Designing a minibinder against the tellurite resistance protein TerB

An aspartate sits on a helix of TerB, the tellurite resistance protein from Cyanobacteriota, with its charged side chain beside a stretch of greasy surface. This site is the target of a 74-residue helical minibinder. Every structure and every change in binding described here comes from computer prediction, and none has been measured in a laboratory.

Target sequence, possibly one domain of the protein: MGLFSGLSTTRTQQKGVSFSPAEAFAAIALATVAADGYLSDDETEVMIASLNRMELFRSYSGDVMGRLFDKLCGITKRHGSDTLLKNAIASLPHHLHDTAFAVATDLVLADGEVTEEEEDLLQYLYSYLDIPEQKAKMIIDAMIIKNKG

Starting binder: MKELYELLKKLIKLIYKKTGDEDIYFSGMLQLNYYYRNGSKEEFIKFLREVIEFLKEDLGVDVSYYEKLVKELE

Here is the predicted structure of the unmutated complex.
């Protein structure tokens, strides 16, 4: 099976898109790094490092990860990143909400510049992930501290 | 391995230039960085072969130079 063979439709698209916990988390990360239409090396590196450390992806081979990336990118092309993100948040187990927000924040900060689209995304995320504003601010401040020397 | 990373990056960009397909580019770049960070040399070369095959079979690009490079790495 080739790298690019999985970019077309699936039968689940008739009802809307549902995700496993791993797919939901990866979808939020992808929506974050693709928010301004560019895929920076720094954001990609942080995304891959973050996914690689998670128990959710521990059993994933490179081929499985490739099919995952192909699927998520295909959904984004077909339905847009708003739809990808909404379905991902709806599918994400509650115990991963704070983690997803922390990772998304780290990705936004990875190249040192925050676009208006990325700010809007973070506001959207903490609202729909049901994260209280005070906690969201604490998470953002922690990521800023981690990334600044 | 950094030279091979840069070669693959150029090939994925070439696919994007010829297809205009942003999802192939994003997925390709994500996979490139995954294999570079986490993959064995064998997995990285396998990915390079897949990219070369796509250029050859799907896009009709002359890949003879790249096929020679891959053979020398095996």
């Amino acid at each position: 099976m080739g790298l690019f063979s999985g970019l077309s439709t699936t039968r689940t698209q008739q009802k809307g898109v549902s995700f496993s916990p791993a797919e939901a988390f990866a979808a939020i990360a992808l929506a974050t790094v693709a928010a301004d239409g560019y895929l920076s090396d720094d954001e990609t590196e942080v995304m891959i490092a973050s996914l690689n450390r998670m128990e959710l992806f521990r059993s994933y081979s490179g081929d499985v990860m490739g099919r995952l990336f192909d699927k998520l990118c295909g959904i984004t092309k077909r339905h847009g990143s708003d739809t990808l993100l909404k379905n991902a948040i709806a599918s994400l187990p509650h115990h991963l909400h704070d983690t997803a927000f922390a990772v998304a924040t780290d990705l936004v900060l990875a190249d040192g510049e925050v676009t208006e689209e990325e700010e809007d995304l973070l506001q959207y995320l903490y609202s729909y992930l049901d994260i209280p504003e005070q906690k969201a601010k604490m998470i953002i401040d922690a990521m800023i501290i981690k990334n600044k020397g | 391995m950094k030279e091979l990373y840069e070669l693959l990056k150029k090939l994925i960009k070439l696919i994007y230039k010829k297809t205009g397909d942003e999802d192939i580019y994003f997925s390709g770049m994500l996979q490139l960085n995954y294999y570079y960070r986490n993959g064995s040399k064998e997995e990285f070369i396998k990915f390079l072969r897949e990219v070369i095959e796509f250029l050859k079979e799907d896009l009709g690009v002359d890949v003879s130079y790249y096929e020679k490079l891959v053979k020398e790495l095996e």

That aspartate is the target's D70. In the starting model, binder helix 2 lies across the site, with S27 and Q31 hydrogen bonded to D70 and with I24, F26, L30 and Y34 against largely nonpolar surface. Helix 3 meets the target's L3 and F4, and salt bridges lie around the rim. All mutations are in the binder. Each mutant is built from the current lead, at first the starting design, and compared with it.

1. What happens when Y34→F removes a hydroxyl from helix 2? Result: predicted binding is improved. The phenylalanine keeps the tyrosine's contacts with target I48, G62 and M65 and adds S61, while binder D23 now touches target L7. The hydroxyl had no hydrogen bond to the target, which may make it dispensable in this setting, though the small contact changes explain the gain only loosely. This mutant becomes the current lead.

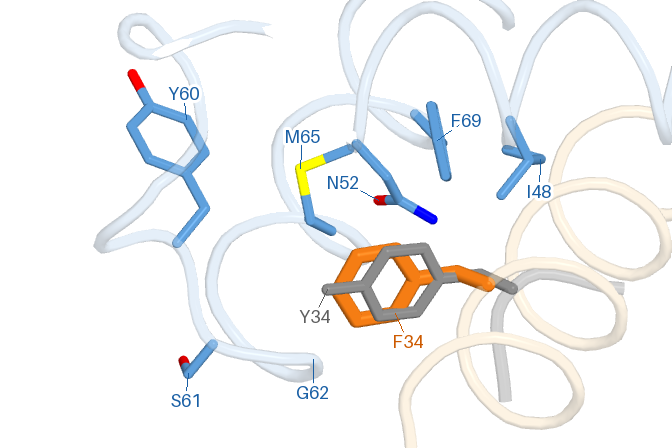
Y34→F near target I48, S61, G62 and M65, with the old side chain in gray, the new one in orange and target residues in blue. The close-ups each come from a single predicted structure, whose polar contacts are dashed; the description keeps to bonds found in a majority of the models.

2. How does the opposite exchange, F54→Y, fare in helix 3? Result: it reduces predicted binding. Either ring rests against target F4, so the contacts do not show why. Perhaps a polar group is costly beside this greasy patch, where it finds no hydrogen bond to replace those it makes with water. The lead keeps F54.

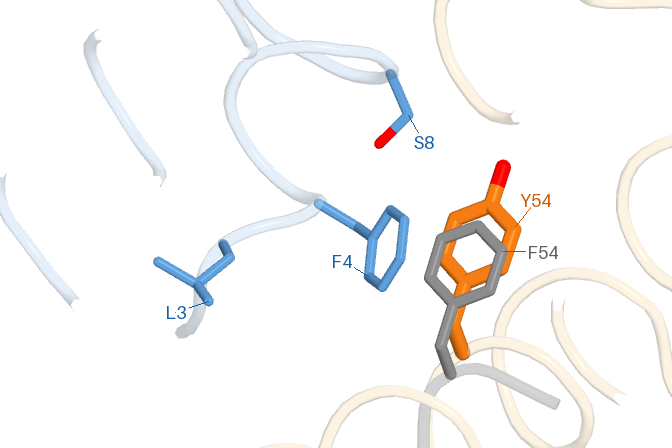
F54→Y beside target L3, F4 and S8.

3. What comes of L30→M + K46→R + E50→L + F54→H, spanning helices 2 and 3? Result: predicted binding is reduced. Methionine meets the same target residues as the leucine did: L39, M47 and F69. In helix 3, E50→L removes a negative charge near target D63, but the leucine only grazes target F4. Meanwhile R46 fails to keep the lysine's salt bridge to D63, and H54 loses steady contact with F4. These losses may outweigh the relief of repulsion, although no mutation is tested alone. None is kept.

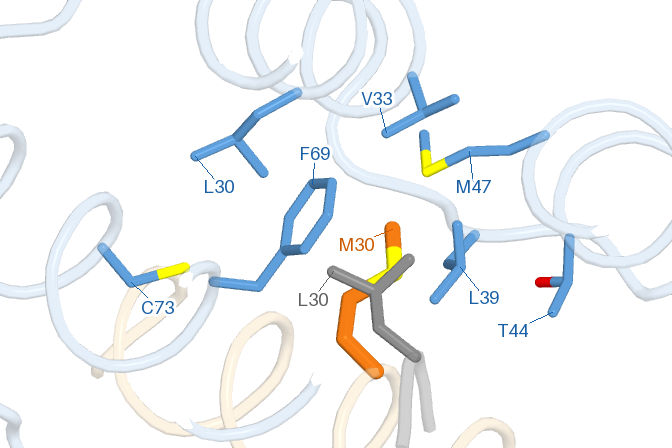
L30→M, one of this mutant's changes, near target L39, M47 and F69.

4. What does Y35→D do in helix 2? Result: the model predicts reduced binding. The tyrosine lay against target G62 and hydrogen bonded to the backbone of G62 and D63. Aspartate keeps only the bond to G62, and the binder shifts, losing the salt bridge from its K9 to target D41. A glycine leaves room for a ring to lie close to the backbone, and a short, charged side chain probably cannot cover that surface. Y35 stays.

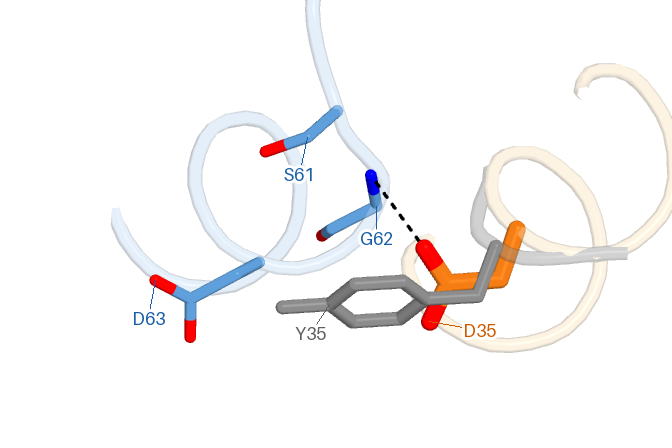
Y35→D near target S61, G62 and D63, with the old binder laid onto the new pose.

5. How does the binder respond to D23→F + F26→D + K46→E + F54→Y? Result: predicted binding is greatly reduced. The model can no longer place the binder reliably, so only the old contacts offer clues. D23 lay against target L7, C73 and K77, where a phenyl ring would need more room. F26→D puts a charge where a ring met target L39, and K46→E turns a salt bridge with target D63 into a likely repulsion. F54→Y was already unfavorable alone. The blame cannot be apportioned, and the lead stands.

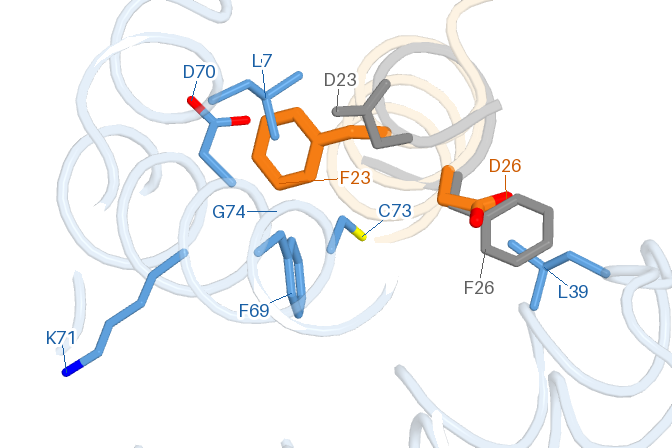
D23→F and F26→D near target L7, L39, D70 and C73, with the mutant laid onto the earlier design's pose.

6. What is the effect of S27→E, in the middle of helix 2? Result: a large reduction in predicted binding. In the lead, the serine nestles among target F4, F69 and C73 and hydrogen bonds to both the side chain and the backbone of D70. With glutamate, no dependable arrangement of the complex emerges. A longer side chain would probably crowd this spot, and its negative charge would face that of D70. The mutation is dropped.

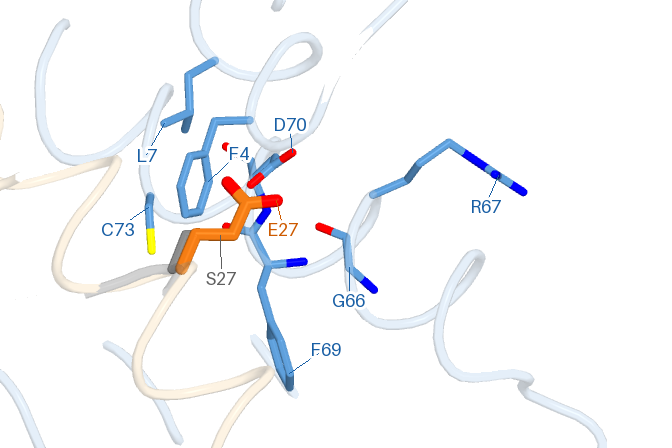
S27→E near target F4, F69, D70 and C73, with the mutant laid onto the earlier design's pose.

7. And what about S27→A at the same position? Result: predicted binding is again sharply reduced. The binder's placement becomes too uncertain to read new contacts. Alanine should fit wherever serine does, and it carries no charge, so crowding and repulsion are unlikely causes. What it lacks is the hydroxyl, which suggests that the hydrogen bonds to target D70 anchor the interface. Serine is retained.

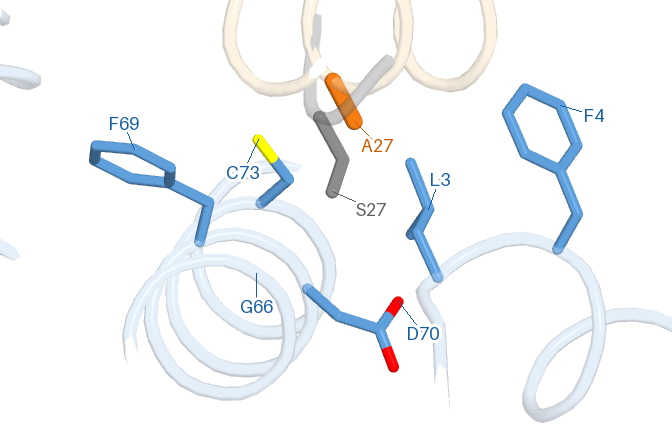
S27→A near target F4, F69, D70 and C73.

8. What follows from Y35→F in helix 2? Result: binding is predicted to be reduced. The ring still covers target G62, but the hydrogen bonds to the backbone of G62 and D63 are gone. Aspartate offered a hydrogen bond without a ring, and phenylalanine offers a ring without a hydrogen bond. Together they suggest that this position benefits from both, and the lead keeps its tyrosine.

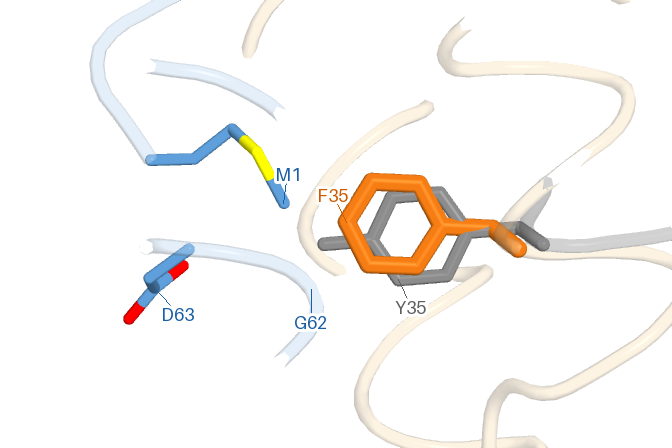
Y35→F beside target M1, G62 and D63.

9. Where does D23→A + F34→Y + R37→Q + L59→V take the design? Result: predicted binding is greatly improved. The clearest contact change is near the end of helix 2. Arginine 37 touched only target A49, whereas glutamine lies against I48 and A49 and hydrogen bonds to N52 and the backbone of E45 and A49. Its neutral amide can both donate and accept hydrogen bonds, which suits those partners. A23 keeps the contacts with target L7, C73 and K77 without holding a charge against their nonpolar parts.

Position 59 in helix 3 remains out of steady contact, and binder K46 loses its salt bridge to target D63. Y34 returns, giving up target S61, so phenylalanine there is not required for a favorable prediction. No single mutation can claim the gain, and all four pass into the new lead.

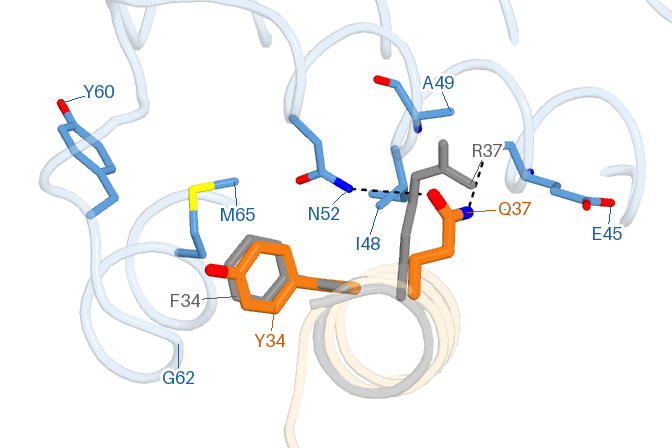
F34→Y and R37→Q near target E45, I48, A49, N52, G62 and M65.

10. Does D58→E in helix 3 make a difference? Result: predicted binding is essentially unchanged. Neither side chain makes steady contact with the target, and the charge is the same, so the extra methylene probably has little to act on. The current lead keeps D58.

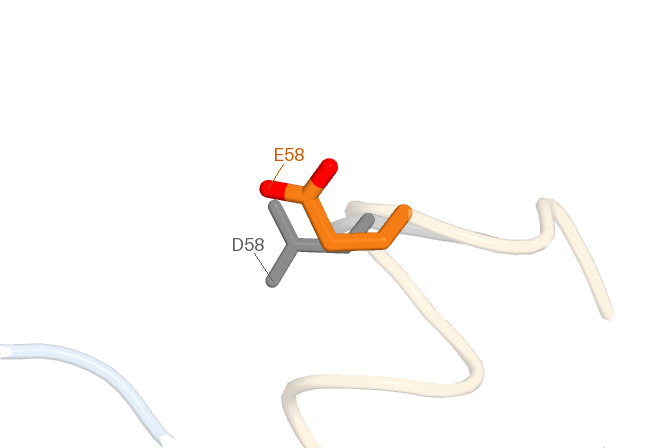
D58→E, with no target residue close enough to be drawn.

11. What do I24→V + Q31→R + Y35→M + F47→D do together? Result: they reduce predicted binding. V24 still touches target F4 and L7. R31 replaces the glutamine's hydrogen bond to target D70 with a salt bridge, reaches F4 and bonds to the backbone of G66. However, M35 loses the tyrosine's hold on target G62, and D47 sets a charge against target L3 where a phenyl ring had been. Those two changes are plausible costs, but the separate effects are unknown. A new salt bridge does not ensure a gain overall, and the set is discarded.

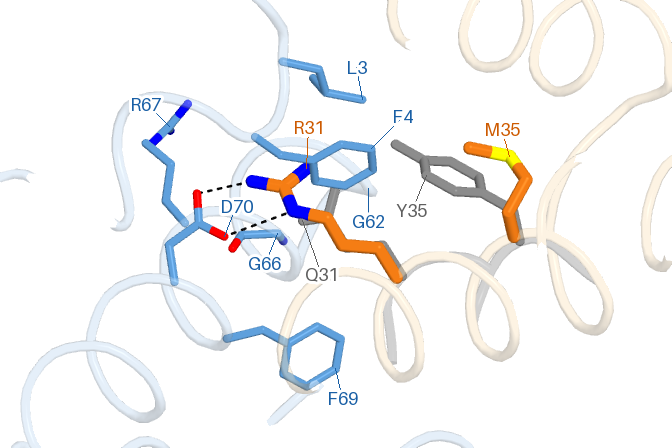
Q31→R and Y35→M near target F4, G62, G66 and D70.

12. How does L30→V play out in helix 2? Result: predicted binding is reduced by a wide margin. Leucine reached target M47 and F69. Valine keeps F69 but meets I48 and M65 in place of M47, and the binder moves, pulling its A23 away from target L7, C73 and K77. The shorter, branched side chain probably cannot fill the same space, and it is also less at home in a helix. L30 remains in the lead.

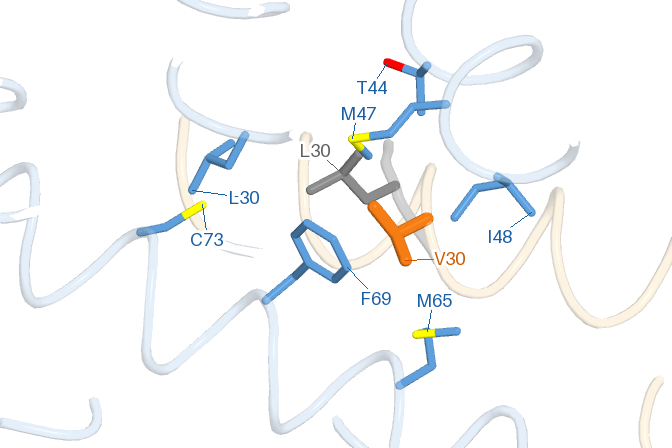
L30→V among target T44, M47, I48, M65 and F69.

13. What does L8→A in helix 1 bring? Result: the predicted binding is reduced. Neither residue has steady contact with the target, so direct contacts cannot explain this. Yet the binder shifts: its K9 leaves target D41 for E45, and its D21 loses the salt bridge to target K77. The leucine may support the binder's own fold and so help position the residues that face the target. It stays.

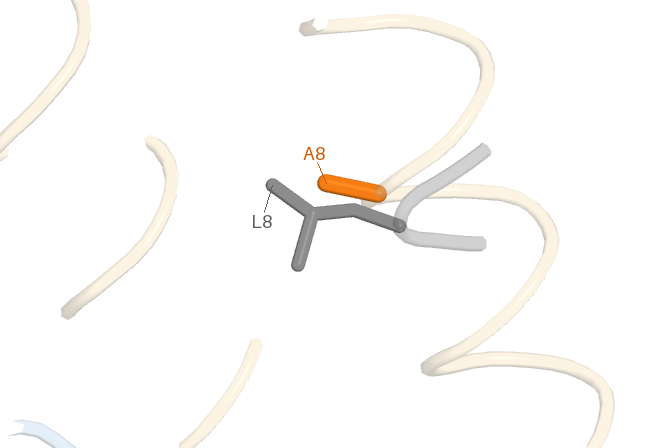
L8→A, with no target residue near enough to be shown.

14. What is the outcome of K9→E + D21→S + I24→H + F26→M? Result: a steep reduction in predicted binding. The model finds no trustworthy way to seat the binder. In the lead, K9 in helix 1 pairs with target D41 and loop residue D21 with target K77, and the mutations would remove both salt bridges. In helix 2, a polar histidine replaces the isoleucine against target F4 and L7, and a flexible methionine replaces the ring against target A34, L39 and C73. Any of these could contribute, and none is carried forward.

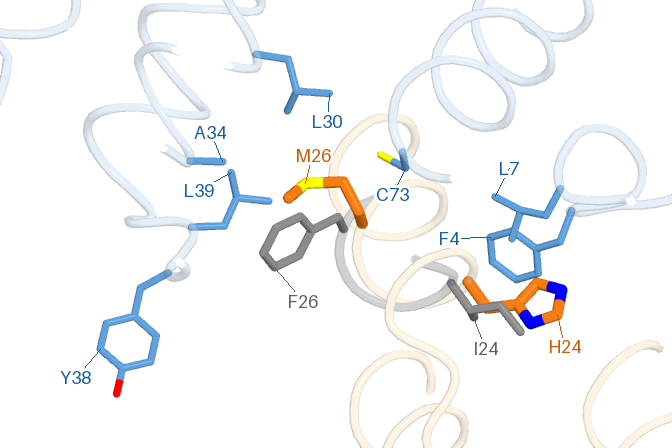
F26→M and I24→H near target F4, L7, A34, L39 and C73, with the mutant laid onto the earlier design's pose.

15. How does I24→F in helix 2 compare with the lead? Result: predicted binding is reduced. The ring touches target F4 and L7, as isoleucine did, but binder A23 loses contact with L7 and binder S27 with F4. Binder K46 regains its salt bridge to target D63, which is not enough to compensate. The larger side chain may ease its neighbors off the surface, so shape seems to matter as well as greasiness. I24 is kept.

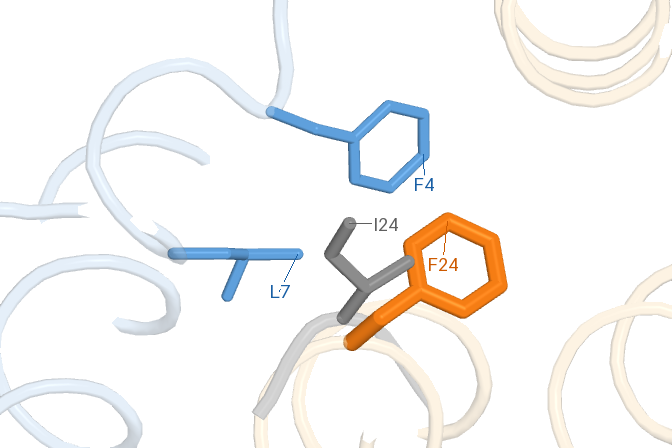
I24→F against target F4 and L7.

16. What does the model make of S27→N in helix 2? Result: predicted binding is reduced, though less severely than with glutamate or alanine. Asparagine still hydrogen bonds to the side chain of target D70, but loses the backbone bond and meets L7 and G66 instead of F4, F69 and C73. The binder shifts, breaking its salt bridges to target D41 and K77. All three substitutions fit the idea that this position needs a hydrogen bond donor small enough to tuck in. Serine stays.

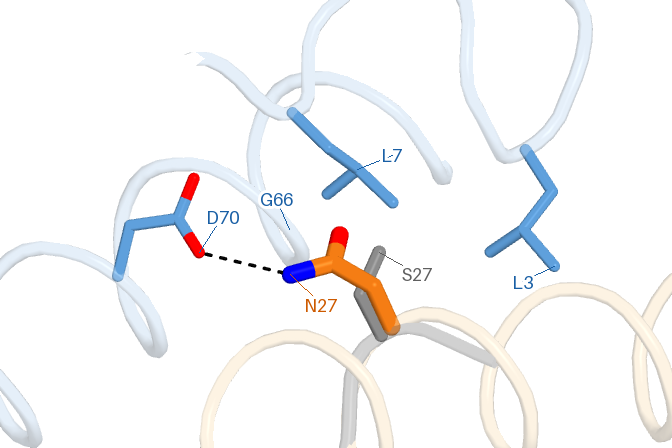
S27→N near target L3, L7, G66 and D70, with the old binder laid onto the new pose.

17. What happens with Y5→K in helix 1? Result: predicted binding is improved. The tyrosine had no steady contact with the target, and the lysine only brushes target D41 and E45. Elsewhere, binder N33 gains contact with E45, and binder E50 no longer sits close to the like charge of target D63. No firm salt bridge forms at position 5, so the gain may reflect a looser attraction between the positive lysine and this acidic edge. The mutant becomes the current lead.

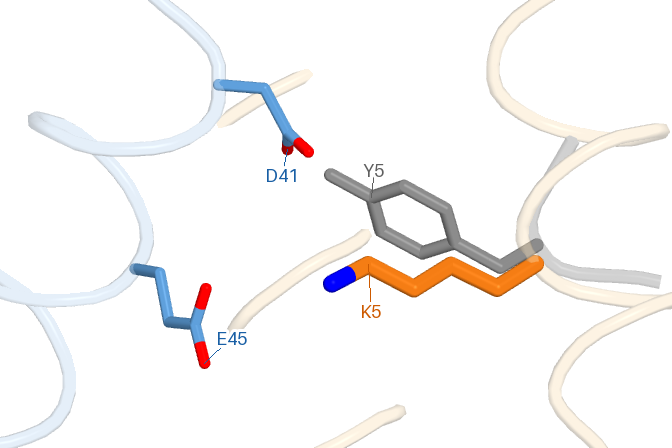
Y5→K near target D41 and E45.

That mutant is the best design overall. It differs from the start by Y5→K + D23→A + R37→Q + L59→V, with position 34 back at tyrosine. Its predicted binding is greatly improved over the starting design, and its interface is modelled with confidence.

Final binder: MKELKELLKKLIKLIYKKTGDEAIYFSGMLQLNYYYQNGSKEEFIKFLREVIEFLKEDVGVDVSYYEKLVKELE

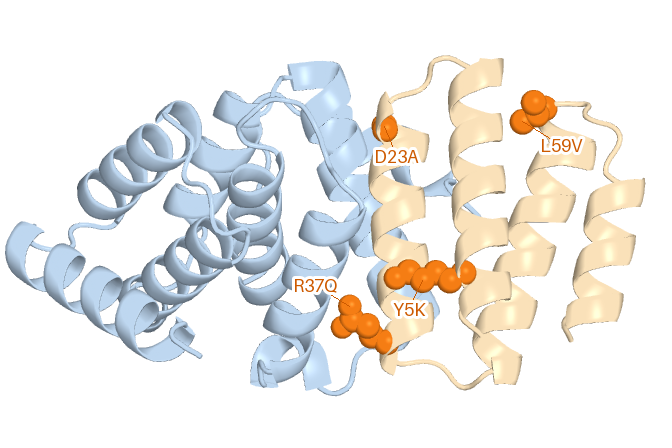
The whole final complex, with the target in pale blue, the binder in pale orange and the side chains that differ from the start as orange spheres.

The predictions favor a binder whose helix 2 carries the interface, with a small hydrogen bond donor, serine 27, facing target D70 and Q31 bonding alongside it. Around that anchor they favor well-fitted nonpolar side chains: leucine 30 against target M47 and F69, isoleucine 24 and phenylalanine 54 against target F4. Binder F26 and F47 cover target L39 and L3, though they were changed only in combinations. Position 35 does best with tyrosine, which both covers target G62 and bonds to its backbone, while either aromatic tried can serve at 34. Alanine 23 and glutamine 37 belong to the set with the largest predicted gain, although neither was tested alone.

At the rim, the favored design pairs binder K9 with target D41 and binder D21 with target K77, and places lysine 5 near the acidic D41 and E45. The predictions argue against enlarging serine 27 or removing its hydroxyl, shortening leucine 30, putting a bulky ring at 24, adding a polar group at 54, or trimming leucine 8, which seems to matter without touching the target.